Nanobody design against a head decoration protein

Target, a head decoration protein from Pseudomonadota: MTVNSVGQNAWVPGVQHDTFIPDQLLSGPLQVVSDTVTILTGSAATYKRGTVLGVITASGKYTLSVATATDGSQVPQAILADDVNATVADTLAGVYLMAEINQNRITFDPSWTLVTLKPALRPFGIFLRDSVQAPAS

Starting nanobody: EVQLVESGGGLVQPGRSLTLSCAASGFTVSSDFMGWYRQAPGKQRELVAAIPLGRPIYADSVKGRFTISRDNAKNSIYLQMNSLRPEDTALYYCARILYDDDDISFVWGQGTQVTVSS

Modelled complex:
Amino acid sequence: MTVNSVGQNAWVPGVQHDTFIPDQLLSGPLQVVSDTVTILTGSAATYKRGTVLGVITASGKYTLSVATATDGSQVPQAILADDVNATVADTLAGVYLMAEINQNRITFDPSWTLVTLKPALRPFGIFLRDSVQAPAS
Amino acid sequence: EVQLVESGGGLVQPGRSLTLSCAASGFTVSSDFMGWYRQAPGKQRELVAAIPLGRPIYADSVKGRFTISRDNAKNSIYLQMNSLRPEDTALYYCARILYDDDDISFVWGQGTQVTVSS
Repeated sequence: MTVNSVGQNAWVPGVQHDTFIPDQLLSGPLQVVSDTVTILTGSAATYKRGTVLGVITASGKYTLSVATATDGSQVPQAILADDVNATVADTLAGVYLMAEINQNRITFDPSWTLVTLKPALRPFGIFLRDSVQAPAS
Repeated sequence: EVQLVESGGGLVQPGRSLTLSCAASGFTVSSDFMGWYRQAPGKQRELVAAIPLGRPIYADSVKGRFTISRDNAKNSIYLQMNSLRPEDTALYYCARILYDDDDISFVWGQGTQVTVSS
């Protein structure tokens, strides 16, 4: 079982670039559940961490969730955990299956809005929330 | 009023099996996100398995050994625990997970003890 953590060495002591802010995709105290899945290859299959994915029913492979699809991927079920490039071949990637997700850090097809996506993901254990930004200093 | 009642815990030898049951009242299990959590002495409560609308979700430590299921006619969820290990020893809780606005809340049962020991 994976639990989101900010790496202990995310900051480099004594070096100041811009403000170095840890990744904010995961939000809140809910225990995170992840798995490794197959991302379907495609010429546009370059996805960032935080992309909303659905599952093609016939193959069990994951792809960008498009609300108007008819192959099963119109049902959003997972959030991509790491950047992936599947433009050459089907590619294994980590996904979150249960997590609280910062809704300001996700990427999704324009067929979705946050209003429609939030209730669509909730039954699958993906809970979008409007997380607090890094504190002002 | 929402209530969850766990049963089926006990003392078993390593390698054996046990089935936990959770009877729900005040809501329909088929419509909600539910799961099993466990808490070993001195540790925080951790997810064991969950049964959302899609496929069941399992902690890595129990994949392939535990199976969560739902019986809508009895308004219950179950946890089949096979190949039990001493590290599975814990108080096991049934939970209903609610998301309301931007908050998560849990409805817990009282728990059922599972002890795996020679």

The site combined a hydrophobic patch on the target's strands (Val33, Leu97, Met98, Phe127) with the helical residues Pro123 and Phe124. The target's Asp35, Glu100, Lys118, Arg122 and Arg129 added charge. The nanobody engaged it through all three CDR loops and the framework residues Leu47 and Lys63. Numbering runs sequentially along each chain and follows no antibody scheme.

All structures and effects were computed, and none was measured by experiment. Each candidate was made from the running best, initially the starting nanobody, and compared with it.

1. The first candidate changed phenylalanine 33 to isoleucine in CDR1, where the ring had rested against the target's Met98, Gly125 and Phe127. In the prediction, the mutation appeared to boost binding, and it was carried forward. Ile33 touched target Pro123 instead, while binder Leu47 lost contact with target Met98. A smaller, branched side chain may have fitted more comfortably, but the contacts alone did not explain the gain.

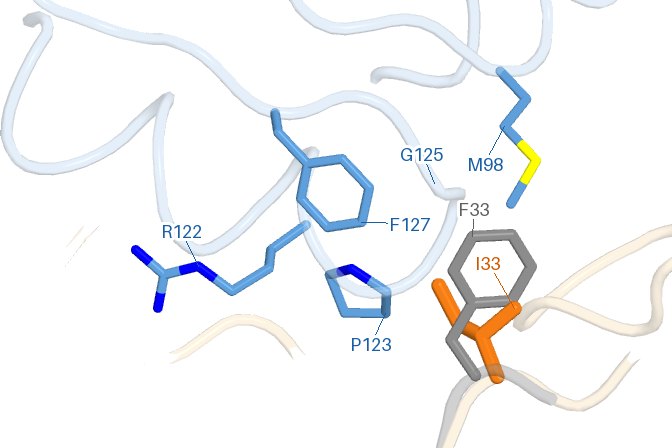
Phenylalanine 33 (gray) to isoleucine (orange), with target Met98, Arg122, Pro123, Gly125 and Phe127 in blue. Dashes in these pictures mark polar contacts in a single prediction; the text goes by what most predictions agree on, which may be fewer bonds.

2. Aspartate 103 to tyrosine altered a CDR3 residue that had only grazed the target's Arg129 and Gln133. According to the prediction, this variant bound no differently from the running best, and it was set aside. The tyrosine found no lasting partner, so its extra surface probably went unused.

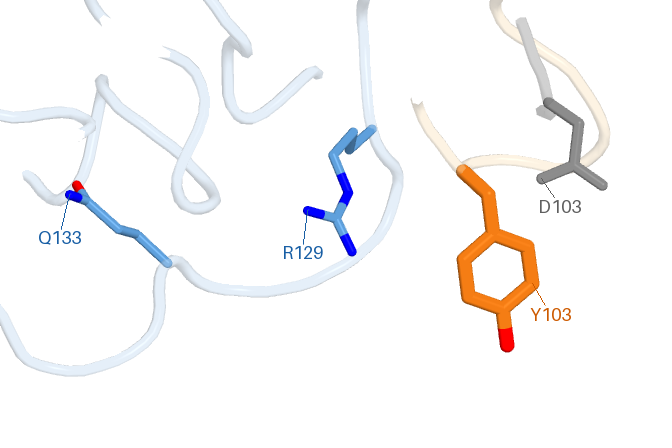
Aspartate 103 to tyrosine, with target Arg129 and Gln133.

3. Aspartate 103 to serine put a small polar group at the same spot, on the fringe of target Arg129 and Gln133. Bearing this mutation, the binder was predicted to hold the target with unchanged strength, and Asp103 stayed. Serine made no stable contact either. With a large and a small replacement both tolerated, the position seemed to contribute little.

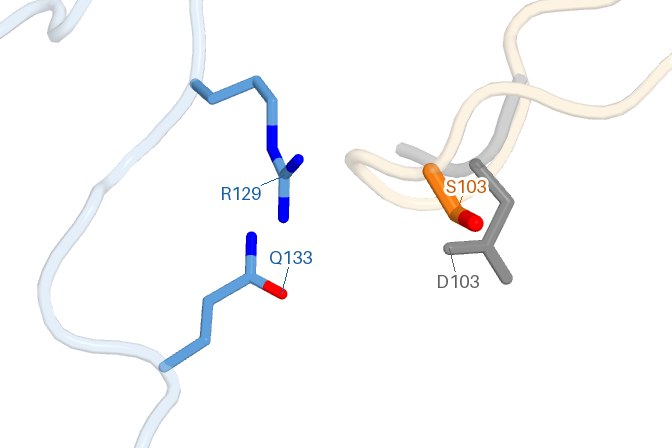
Aspartate 103 to serine, with target Arg129 and Gln133.

4. Aspartate 102 to serine replaced a CDR3 residue that had formed a salt bridge with target Lys118 and, through its backbone, a hydrogen bond to target Arg129. The computed call for binding was flat, and Asp102 was retained. Ser102 merely brushed Arg129. The salt bridge was apparently worth little, as is common where water competes for charged groups.

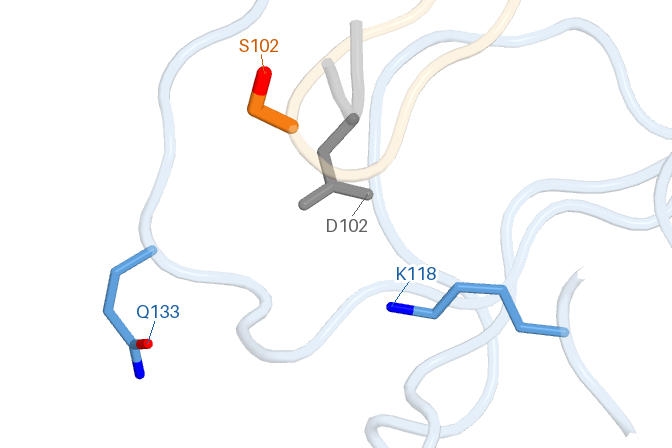
Aspartate 102 to serine, with target Lys118 and Gln133.

5. Proline 52 to leucine changed a CDR2 residue that had lain against target Phe124. The mutation appeared neutral for predicted binding and was not kept. Leucine met the same ring, and binder Arg55 gained hydrogen bonds to the target backbone at Gln77, Leu97 and Phe124. Either nonpolar residue seemed adequate here, and the added bonds brought no evident net benefit.

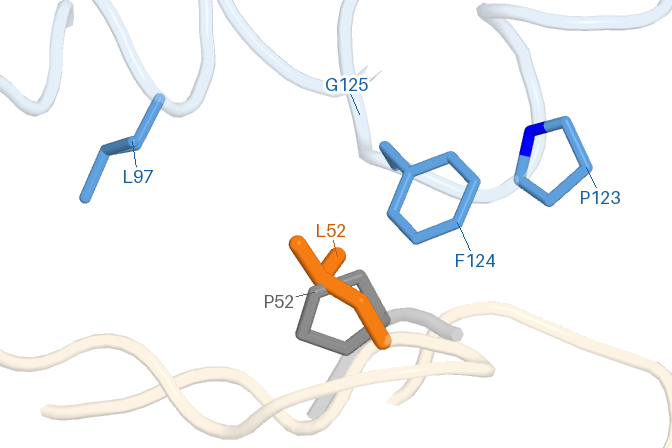
Proline 52 to leucine, with target Leu97, Pro123, Phe124 and Gly125.

6. This candidate paired isoleucine 57 to threonine in CDR2 with isoleucine 104 to lysine in CDR3. Ile57 had covered the target's Val33, Leu97 and Met98, and Ile104 its Glu100 and Phe127. The variant was predicted to bind far worse than the running best and was dropped. It could not be placed reliably on the target, so its contacts were unknown. Making two hydrophobic contact residues polar probably undermined the interface, though neither mutation could be blamed alone.

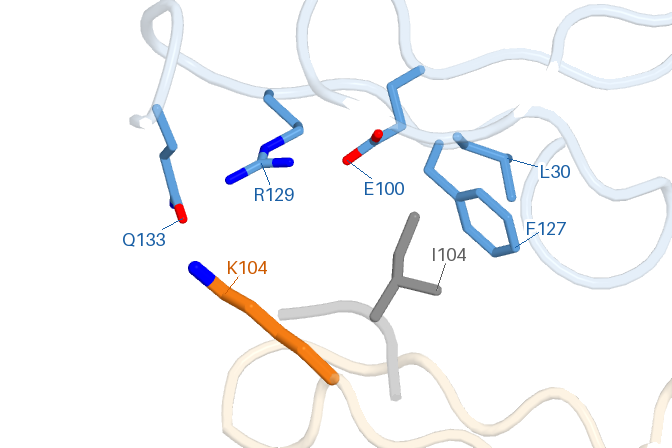
Isoleucine 104 to lysine, with the variant laid onto the earlier design's pose beside target Leu30, Glu100 and Phe127.

7. Alanine 50 to valine in CDR2 came with tyrosine 99 to arginine in CDR3. Ala50 had touched target Met98, while Tyr99 had leaned on target Arg122 and Phe127 and hydrogen-bonded to the backbone of Leu128. With both mutations, the modelled binder held the target less strongly, and neither was kept. Both new residues preserved the old contacts, and binder Leu47 replaced Ile57 against target Met98. Arg99, however, brought positive charge near the target's Lys118 and Arg129. Repulsion was a plausible cause, although the valine may also have contributed.

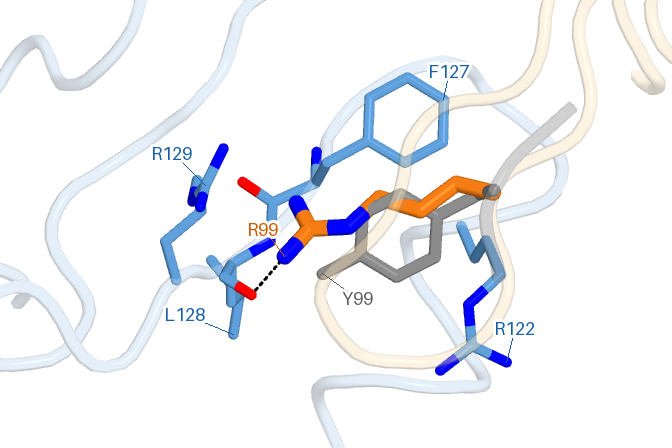
Tyrosine 99 to arginine, with target Arg122, Phe127, Leu128 and Arg129.

8. Isoleucine 104 to leucine reshaped the side chain that had sat against target Glu100 and Phe127. Predicted binding came out flat, so Ile104 remained. Leucine kept both contacts and reached target Leu30, while binder Ile97 and Asp102 settled against target Met98 and Arg129, respectively. The exact branching of this aliphatic residue seemed unimportant.

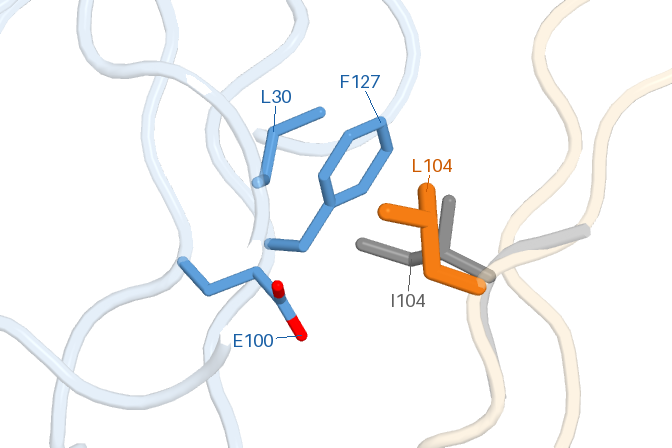
Isoleucine 104 to leucine, with target Leu30, Glu100 and Phe127.

9. Tyrosine 99 to tryptophan enlarged the residue that had met target Arg122, Phe127 and the Leu128 backbone. As computed, the mutation appeared neutral, and it was not adopted. Tryptophan spread across all three and target Arg129 but lacked the hydrogen bond. Broader packing may have offset that loss, or neither may have mattered much.

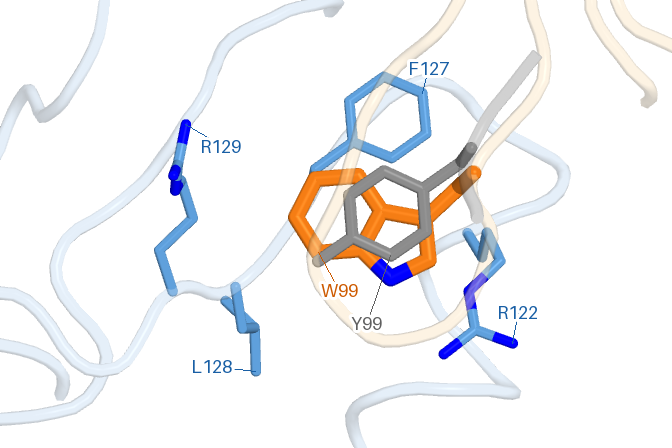
Tyrosine 99 to tryptophan, with target Arg122, Phe127, Leu128 and Arg129.

10. Aspartate 32 to glutamate in CDR1 was combined with serine 105 to proline in CDR3. Neither original residue had touched the target consistently. According to the prediction, the variant bound worse than the running best, and it was discarded. The new residues made no lasting contact either, but binder Ile104 lost its hold on target Phe127. Proline restricts the backbone and may have displaced its neighbor, although its effect was not separated from the glutamate's.

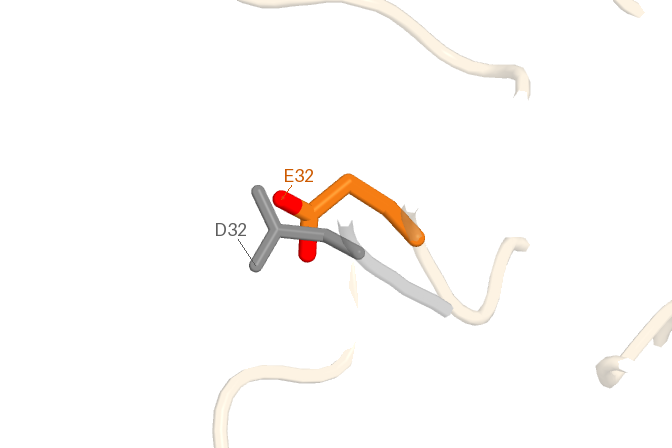
Aspartate 32 to glutamate, with no target residue near enough to draw.

11. Aspartate 102 to glutamate lengthened the acidic residue that had engaged target Lys118 and Arg129. Carrying it, the binder had unchanged predicted strength, and the running best stood. Glu102 kept both interactions and added a hydrogen bond to the backbone of target Asp130. Together with the serine result, this suggested that polar contacts here counted for little.

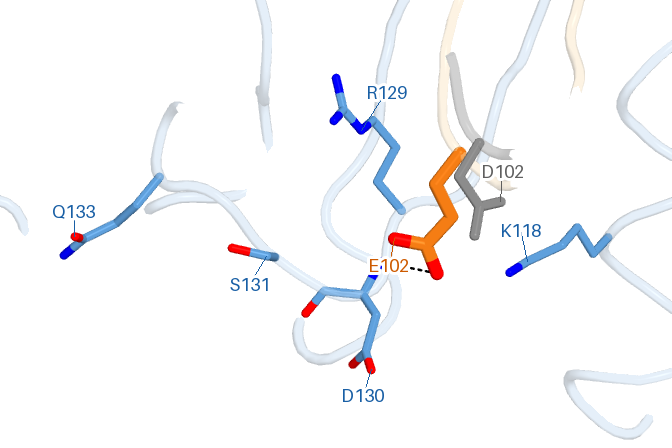
Aspartate 102 to glutamate, with target Lys118, Arg129 and Asp130.

12. Isoleucine 104 to aspartate placed an acid where the binder had pressed against target Glu100 and Phe127. The call for predicted binding was down, and the mutation was rejected. Asp104 had no stable partner. Binder Tyr99 gave up target Arg122 and the Leu128 hydrogen bond and touched Glu100, while binder Ile97 met target Met98. Since leucine had been tolerated, lost hydrophobic packing was the likely cause, perhaps compounded by repulsion from Glu100.

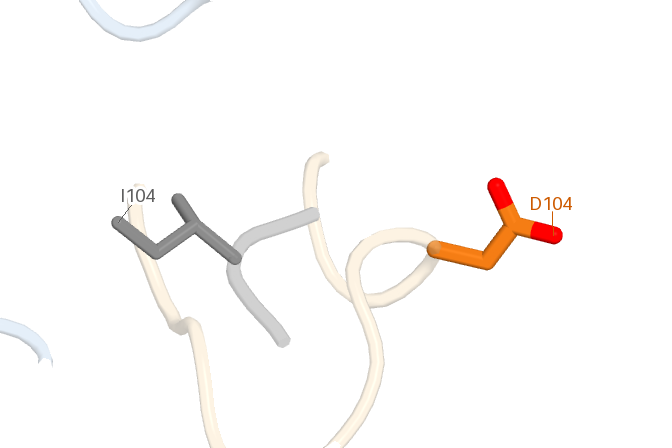
Isoleucine 104 to aspartate, with the old binder laid onto the new pose and no target residue near enough to draw.

13. Tyrosine 99 to phenylalanine removed the hydroxyl from the residue that had bonded to the target's Leu128 backbone and rested on Arg122 and Phe127. The mutation appeared neutral in the prediction, and Tyr99 stayed. Phenylalanine kept the packing without the hydrogen bond, which implied that the bond was dispensable.

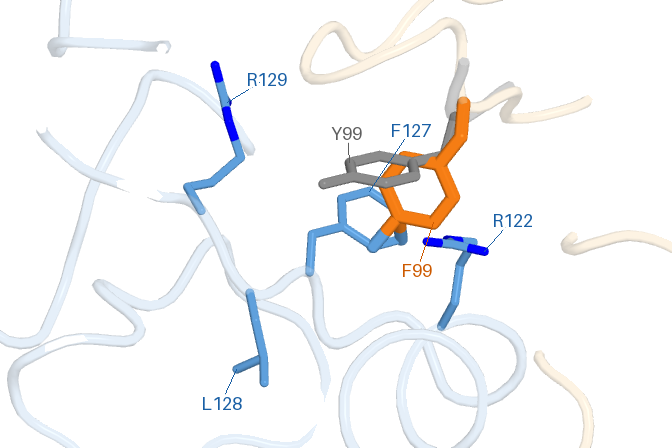
Tyrosine 99 to phenylalanine, with target Arg122, Phe127, Leu128 and Arg129.

14. Glycine 54 to proline in CDR2 accompanied tyrosine 99 to glutamine. Gly54 had just skimmed target Phe124, and Tyr99 had contacted target Arg122, Phe127 and Leu128. The variant was predicted to bind about as well as the running best and was not carried forward. Gln99 kept tyrosine's contacts and added a hydrogen bond to Arg122. Pro54 settled onto Phe124, while binder Leu53 stopped packing against target Pro123 and Phe124. Position 99 seemed not to require a ring, though opposing effects could have cancelled.

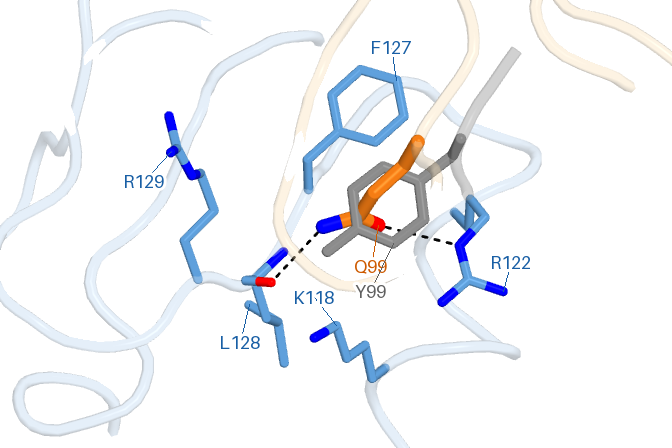
Tyrosine 99 to glutamine, with target Lys118, Arg122, Phe127, Leu128 and Arg129.

15. Leucine 53 to glycine in CDR2 was joined by isoleucine 97 to leucine in CDR3. Leu53 had lain against target Pro123 and Phe124, with a backbone-to-backbone hydrogen bond to Pro123, and Ile97 had scarcely reached target Met98. Bearing both mutations, the binder was predicted to bind far more strongly, and it became the running best. Gly53 kept the backbone bond, and binder Leu97 now rested on target Phe127. Glycine may have eased CDR2 against the helix while leucine improved hydrophobic packing, but neither was tested alone.

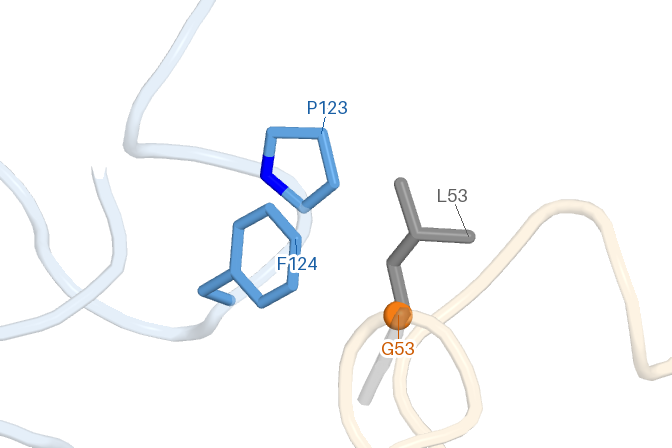
Leucine 53 to glycine, with target Pro123 and Phe124.

Candidate 15 was the best design overall, carrying phenylalanine 33 to isoleucine, leucine 53 to glycine and isoleucine 97 to leucine. Its predicted binding was far better than that of the starting nanobody, and its interface was modelled with moderate confidence.

Final nanobody: EVQLVESGGGLVQPGRSLTLSCAASGFTVSSDIMGWYRQAPGKQRELVAAIPGGRPIYADSVKGRFTISRDNAKNSIYLQMNSLRPEDTALYYCARLLYDDDDISFVWGQGTQVTVSS

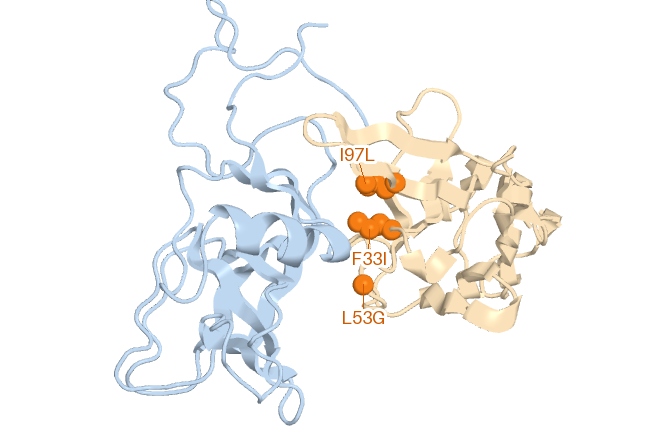
The final complex, with the target pale blue, the binder pale orange and the side chains that differ from the start as orange spheres.

The predictions favored hydrophobic coverage of target Phe127, which the final binder met with Ile33, Leu97, Tyr99 and Ile104. Isoleucine was preferred to phenylalanine at 33, either isoleucine or leucine served at 104, and all three aromatic residues tried served at 99. Binder Ile57 covered target Val33, Leu97 and Met98, and proline or leucine at 52 suited target Phe124. Binder Gly53, favored together with Leu97, held target Pro123 through its backbone.

Polar contacts came from binder Arg55 to the target backbone, Lys63 to target Ser34 and Asp35, and the Leu47 backbone to target Gln31, though none of these positions was mutated. Changes at binder positions 102 and 103 made little difference. The predictions argued against aspartate at 104 and, on the less direct evidence of paired mutations, against lysine at 104, threonine at 57, arginine at 99 and proline at 105.